# Fitting a minibinder to ribosomal protein bL25

How can a small helical protein cover exposed nonpolar side chains while satisfying the charges around them? This site on large ribosomal subunit protein bL25 from Gemmatimonadota poses that problem: its strands and loops set valine, proline and tyrosine among acidic and basic residues.

Target sequence: MAASPTLKASLRQSAGKGTARKLRAAGQVPAVLYGRSEKPRPLAVNAHELGLLIAAVNVENTLVRLDIDGERPQDVLLREVQMHPYKPEALHVDFFHVHAGETLHVKIPVRLVGTPVGVHTDGGILDQVLYDLEVECLPGNIPDGVEIDVSNLVLGESVRVGDVPAREGVKFLQDGELPIASVVGSARGESEAADTEEAETEPEVLRARKGDED

Starting 71-residue binder: MSPMEKVYFMDPDEIIELYLELERLAKENPEELAKYYRDFLRGMKEHPERPSPRIEYMKNIMEELLREAAQ

Structure prediction before any mutation:
Amino acid sequence: MAASPTLKASLRQSAGKGTARKLRAAGQVPAVLYGRSEKPRPLAVNAHELGLLIAAVNVENTLVRLDIDGERPQDVLLREVQMHPYKPEALHVDFFHVHAGETLHVKIPVRLVGTPVGVHTDGGILDQVLYDLEVECLPGNIPDGVEIDVSNLVLGESVRVGDVPAREGVKFLQDGELPIASVVGSARGESEAADTEEAETEPEVLRARKGDED
Amino acid sequence: MSPMEKVYFMDPDEIIELYLELERLAKENPEELAKYYRDFLRGMKEHPERPSPRIEYMKNIMEELLREAAQ
């Protein structure tokens, strides 16, 4: 069981106009801490330390211990990180306060594993519709992702949210009939079906059936 | 521009000042907060392509403020 990474923060006296640029010039990133319905709190974090954290973990589903000066550390998620368009630096962070006894909703990544029978045998195309699944869980049960084996999908088949194996402590929130991925026919595959009728025509007459040289 | 769109495009640090205004409105004129909330929900329905954690937070905080004002 890996320990949650820690990030130091300081409480700001004020937020808003002008102070954000001063913070960034001093090597800090402005942030706001809120919860489901808690008052928002203005914070600042060290830009270099934040950059290291973002590079080391998937912040969308990794709990972080936020160490605010003079306060007991809190568990948070980085709900939104605004990045500089040209530099690898954050401009602002939204922290979401997480309570250990309360469930929360997170999106977890979906990874398809295997190559479908419908793709490698029948010339289909694997079409992934959902790249994330929305789940409800306690903070201690947040999955790092879900792997779905699609090896057995044949042409025309789909895997749906309801087909995902149950996980202890994790509830999938989306409709079970919602497709995650499908194997669909390609334009080439459809052309091959039509060309197959023409290719069968090499000798299509009944006599040609036996290698109609006709 | 709808109240939801204004929050969507605002400087993130401005959420603090907005919260204080909504909190004050909940105490002084909860009917106006309820109107702002309904307009906010309408904006969410009209722009489903603009989900964000901040938009969900603002929805939740207004619901809490309205609930407290009804006590």

Every structure and binding verdict here comes from computation rather than measurement.

The binder initially touches the target through helices 2 and 4. Each variant is compared with its parent sequence, the best design so far, which stays in place unless a variant improves on it. Residues belong to the binder unless marked as the target's.

## Helix 2 and the start of helix 4

Problem: True or false: with E14F and I15K, the binder is no longer predicted to bind as well as the parent sequence.

Solution: True, it is predicted to bind far less well. In helix 2, I15 packs against target V32, while E14 has no lasting partner. The variant cannot be placed reliably. A charge beside valine may be costly, but neither mutation is tested alone.

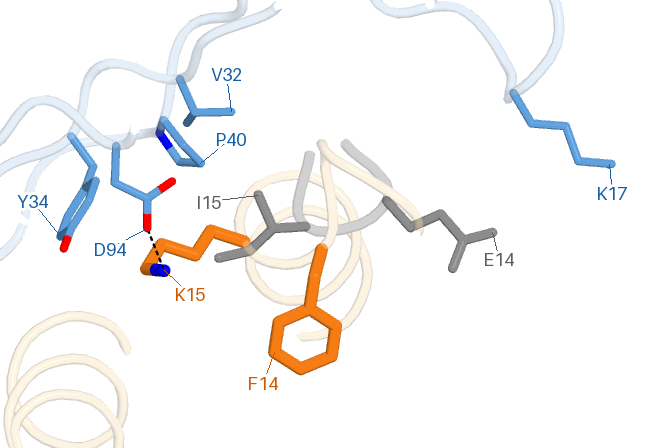
I15K and E14F, with old side chains gray, new ones orange, and target residues including V32 and Y34 blue. Each close-up shows one of several predicted models, with close polar atoms joined by dashes; the discussion ignores those that don't recur across predictions.

Problem: Can D11N with Y19R be regarded as beneficial for engaging the target?

Solution: No, the pair is predicted to be highly detrimental. Loop residue D11 has no stable contact, whereas Y19 in helix 2 rests on target K39 and P40. Losing that ring may matter, though no dependable binding geometry emerges to show it.

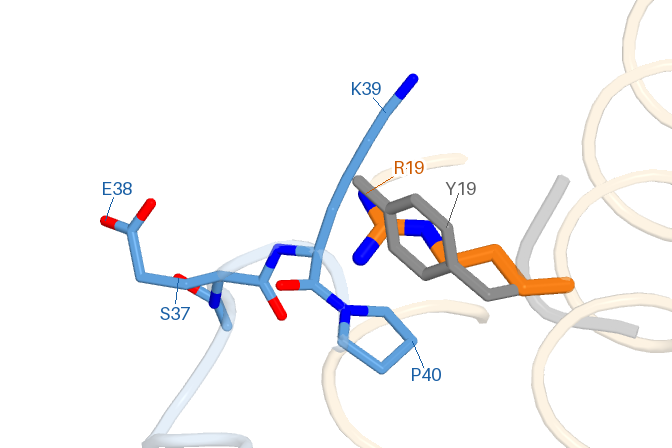
Y19R with target S37, E38, K39 and P40.

Problem: Do E14A, P53I and R54G strengthen binding?

Solution: No, predicted binding gets much weaker. Position 14 still lacks a partner. In helix 4, I53 keeps proline's contact with target R79 and adds target F96, but glycine erases R54's salt bridges to target E80 and D94, and the binder shifts. Lost charge pairing is a plausible cause.

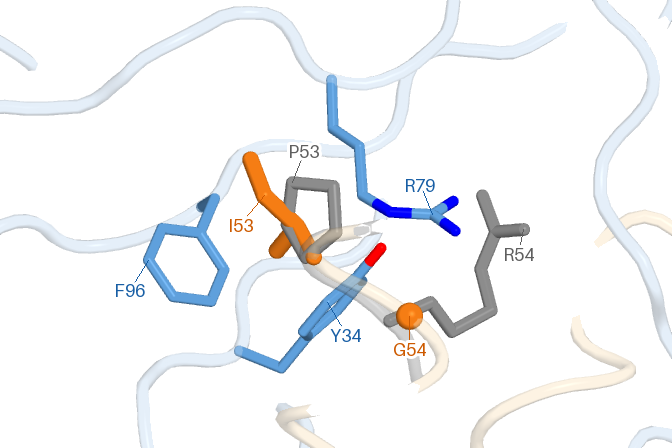
P53I and R54G near target Y34, R79 and F96, with the old binder overlaid on the new pose.

Problem: Evaluate how I16W, Y19E and N60W affect this binder.

Solution: It probably underperforms the parent sequence by a wide margin, and no convincing complex is predicted. In the parent, I16 of helix 2 nestles among target V32, P40, R41 and P42, while N60 of helix 4 grazes target R36 and S37. The tryptophans may crowd these spots, and glutamate removes Y19's packing ring.

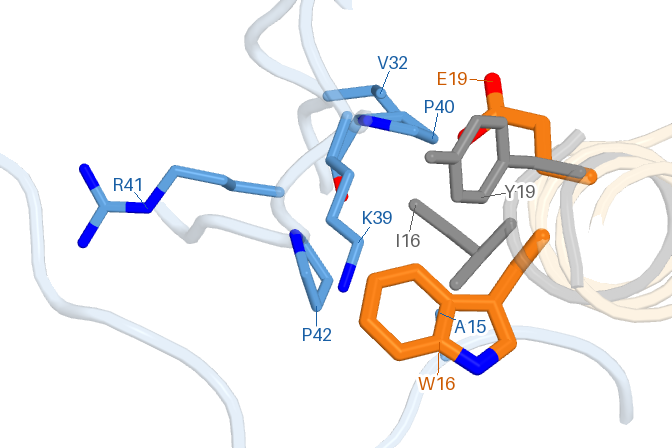
I16W and Y19E overlaid on the earlier pose, near target V32, K39, P40 and P42.

## Helix 3 and position 12

Problem: Might the R42E variant be expected to bind more poorly?

Solution: No, it should bind better, and R42E is carried forward. This helix 3 position has no persistent target contact before or after. Elsewhere, P12 gains packing with target A31 and V32, while D13 loses a hydrogen bond to target H92, I15 its packing on target V32, and R54 its salt bridge to target E80. These changes do not clearly explain the gain.

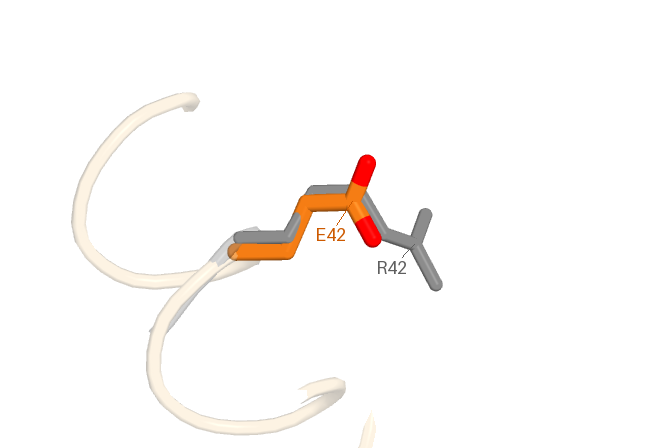
R42E, with no target residue near enough to draw.

Problem: Evaluate P12N: better binder, worse binder, or equivalent?

Solution: A far worse binder is predicted. P12 in helix 2 fits against target P30, A31, V32 and H92. Asparagine loses target P30 but hydrogen bonds to the target's A31 backbone, H92 and D94, while I16 leaves target R41. The new bonds may not repay the cost of dehydrating an amide and losing proline's rigidity.

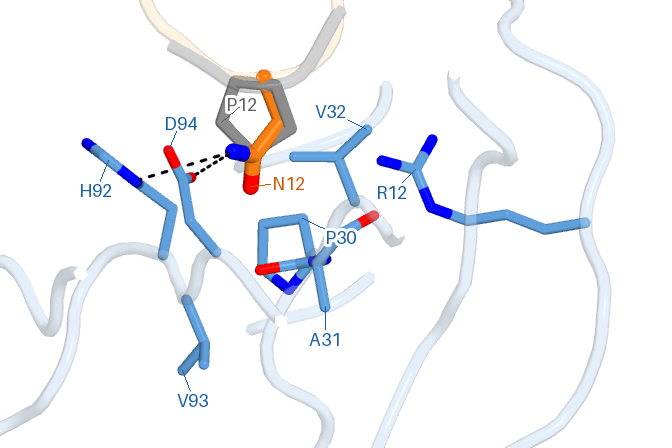
P12N among target P30, A31, V32, H92 and D94.

Problem: True or false: with P12A and Y19L, predicted binding falls below that of the parent sequence.

Solution: True, it is expected to fall far below. The variant has no trustworthy placement. It loses both the proline against target P30 to V32 and the tyrosine against target K39 and P40, and either loss could contribute.

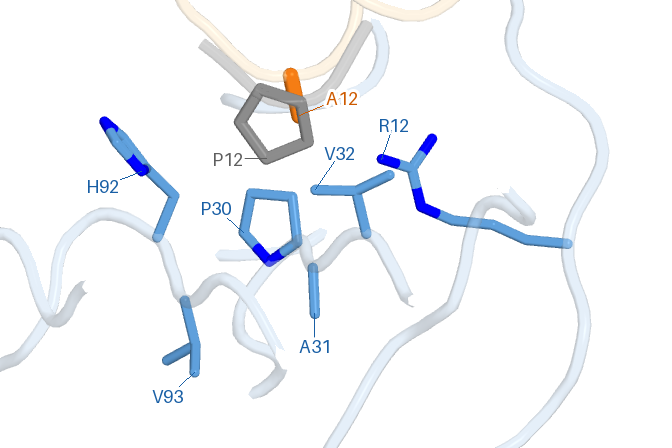
P12A overlaid on the earlier pose, near target P30, A31, V32 and H92.

## Along the target's loops

Problem: Can L20N with P51I be regarded as beneficial?

Solution: Yes, a benefit is predicted, and both mutations join the parent sequence. N20 in helix 2 brushes target K39, where leucine had no regular contact, and loop position 51 remains without a partner. The contacts leave the improvement unexplained.

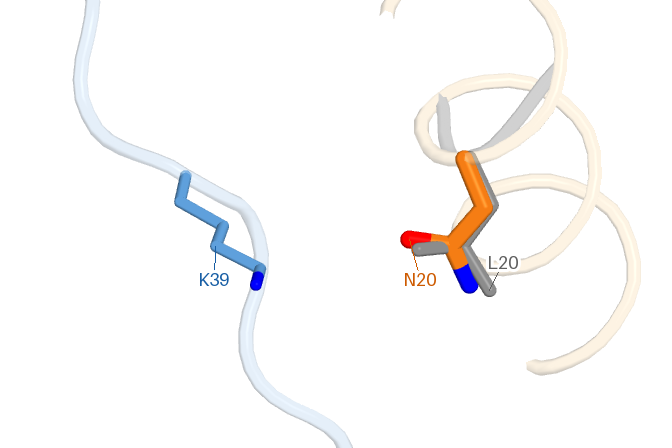
L20N beside target K39.

Problem: Do I16V, I61V and E64D strengthen binding?

Solution: Yes, modelled binding strengthens, and all three are kept. V16 retains target P40 and P42 but gives up target S14 and R41. In helix 4, V61 still meets target S37, and D64, unlike the longer glutamate, forms a salt bridge with target R36 and a hydrogen bond to target S37. Y57 and N60 also settle against target R36, although Y57 leaves target P40. A better grip on this loop may explain the joint gain.

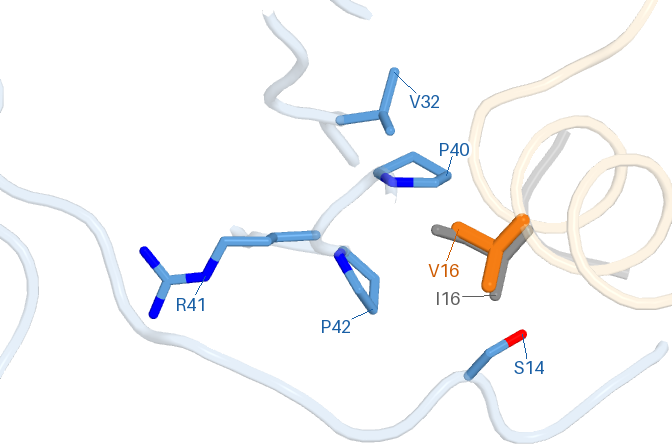
I16V with target S14, V32, P40, R41 and P42.

Problem: Evaluate how D13E, N60R and V61F affect the binder.

Solution: It is predicted to underperform the parent sequence greatly. E13 in helix 2 preserves the salt bridge to target R12 but not the hydrogen bond to target S14. R60 loses asparagine's hold on target R36, and F61 meets target E38 and K39 instead of target S37. D64's salt bridge also disappears, suggesting a disturbed fit along the loop.

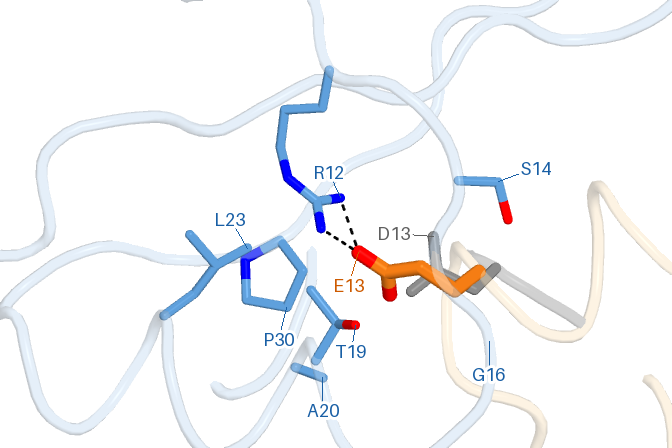
D13E near target R12, S14 and G16.

## Helix 1 and the binding faces of helices 2 and 4

Problem: Might the variant with M4E and Y8R bind more poorly?

Solution: No, predicted binding is similar, and neither mutation is kept. Both helix 1 positions lack lasting target contacts before and after, which may explain their tolerance, although D13's hydrogen bond to target S14 is lost.

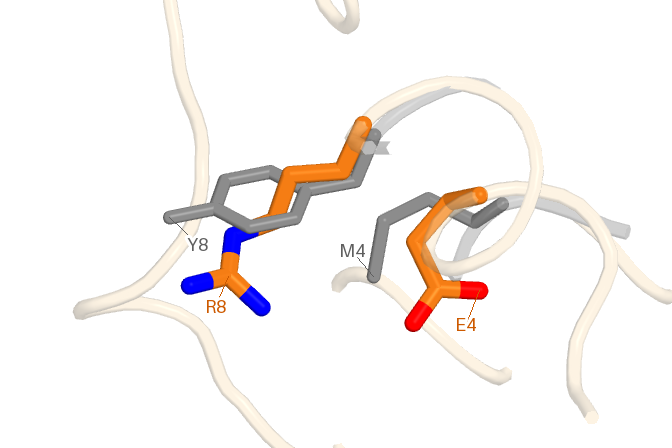
M4E and Y8R, with no target residue close enough to show.

Problem: Evaluate D11E, N20E and Y57S: better binder, worse binder, or equivalent?

Solution: Roughly equivalent by prediction, so the parent sequence stays. Positions 11 and 20 only skim the target in either form. Y57 in helix 4 lies along target Y34 to E38 and hydrogen bonds to the target's E38 backbone. Serine keeps target Y34 and bonds to the target's G35 backbone. New packing, including P53 on target F96 and R54 on target Y34, may compensate for the missing ring.

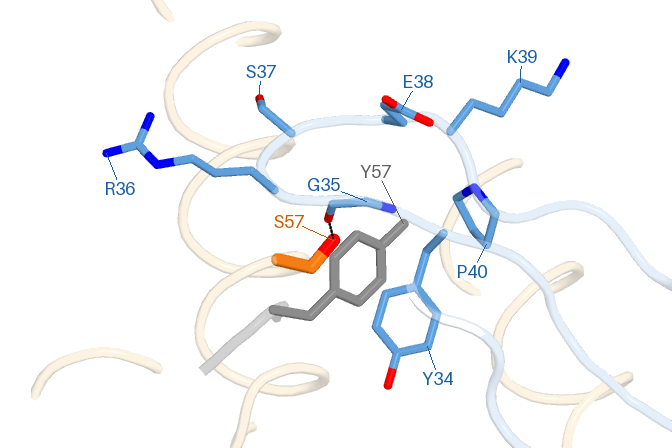
Y57S along target residues Y34 to P40.

Problem: True or false: with Y19V and D64P, the binder no longer matches the parent sequence.

Solution: True, computed binding is far weaker. V19 keeps target P40 but loses target K39. P64 forfeits aspartate's bonds to target R36 and S37, and proline may also distort helix 4. Both helices could therefore suffer.

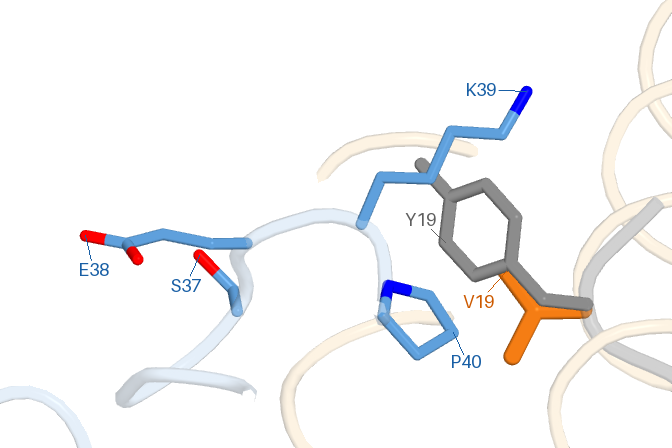
Y19V near target K39 and P40.

Problem: Can D11G with Y19R be regarded as beneficial?

Solution: No, the pair is predicted to be detrimental. Position 11 still just reaches target H92. R19 maintains packing on target K39 and P40 and adds hydrogen bonds to the backbone of target S37 and E38, so the contacts offer no clear cause. Tyrosine's rigid ring may fit better, or glycine may loosen the binder's loop.

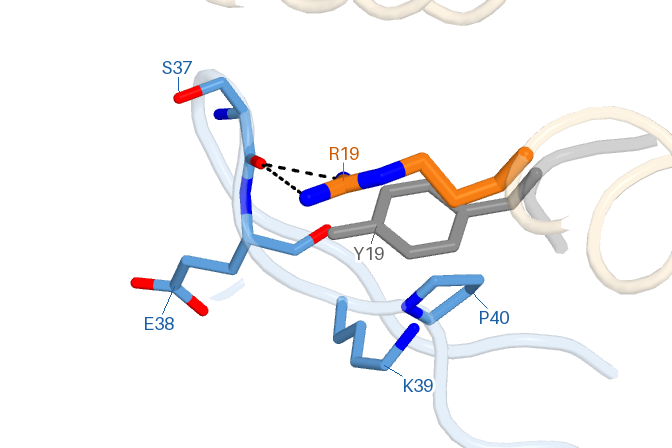
Y19R beside target residues S37 to P40.

Problem: Do R54W and V61H strengthen binding?

Solution: No, binding is expected to weaken sharply. W54 trades the salt bridge with target D94 for packing on target Y34 and P40, H61 loses target S37, and S52 loses its hydrogen bond to target E80. Aromatic bulk seems a poor substitute for positive charge here, though V61H may share responsibility.

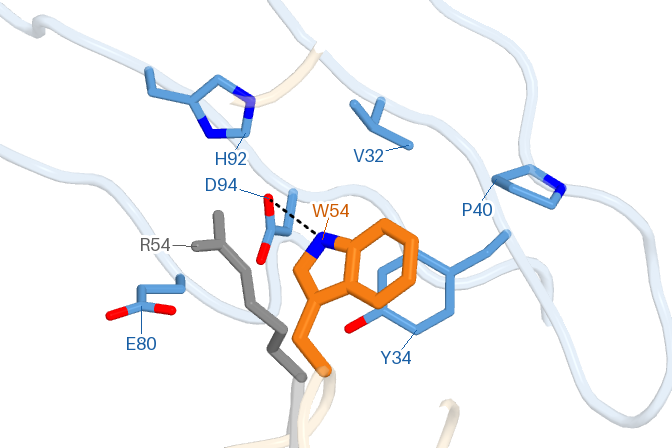
R54W with target Y34, P40, E80 and D94.

Problem: Evaluate how N20R, R54E and Y57P affect the binder.

Solution: It probably falls far short of the parent sequence, with no reliable complex predicted. N20 only grazes target K39 in the parent, so the other mutations are likelier causes: E54 could repel target D94, and P57 could disrupt helix 4.

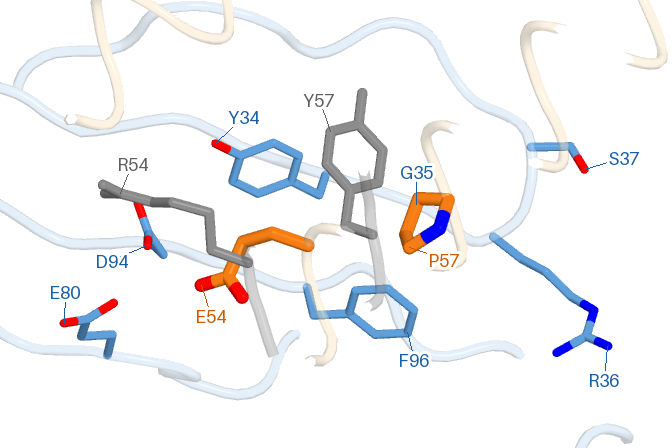
Y57P and R54E near target Y34, G35, E80 and D94.

Problem: Might the variant with N20D, K45R and E63R bind more poorly?

Solution: Yes, poorer binding is expected. D20 turns a glancing contact with target K39 into a salt bridge, while positions 45 in helix 3 and 63 in helix 4 remain unengaged. However, D64 loses its salt bridge to target R36, which may outweigh the new pairing.

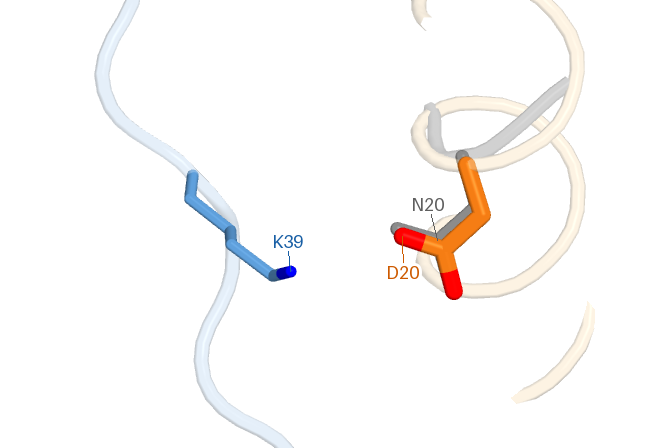
N20D beside target K39.

## The whole interface

The best design carries I16V, L20N, R42E, P51I, I61V and E64D. Its interface is confidently modelled, and it is predicted to bind far better than the starting design.

Final sequence: MSPMEKVYFMDPDEIVELYNELERLAKENPEELAKYYRDFLEGMKEHPERISPRIEYMKNVMEDLLREAAQ

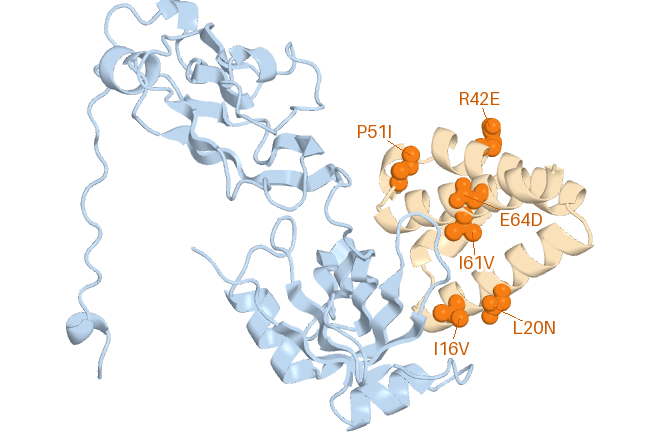
The final complex, with the target pale blue, the binder pale orange and the mutated side chains as orange spheres.

On helix 2, the predictions favor proline at 12 against target P30 to V32 and H92, aspartate at 13 for target R12, a compact nonpolar residue at 16 for target P40 and P42, and tyrosine at 19 over target K39 and P40.

On helix 4, they favor arginine at 54 for target D94, with asparagine at 60, valine at 61 and aspartate at 64 along target R36 and S37. S52 and P53 meet target E80 and R79, respectively. Y57 makes broad contact, yet serine is tolerated there in one combination.

The predictions argue against a polar amide at 12 and, less certainly because the mutations come in groups, against losing Y19 or R54, adding bulk at 16, 60 or 61, or placing proline at 57 or 64. They favor preserving the existing fit over adding hydrogen bonds or salt bridges at its expense.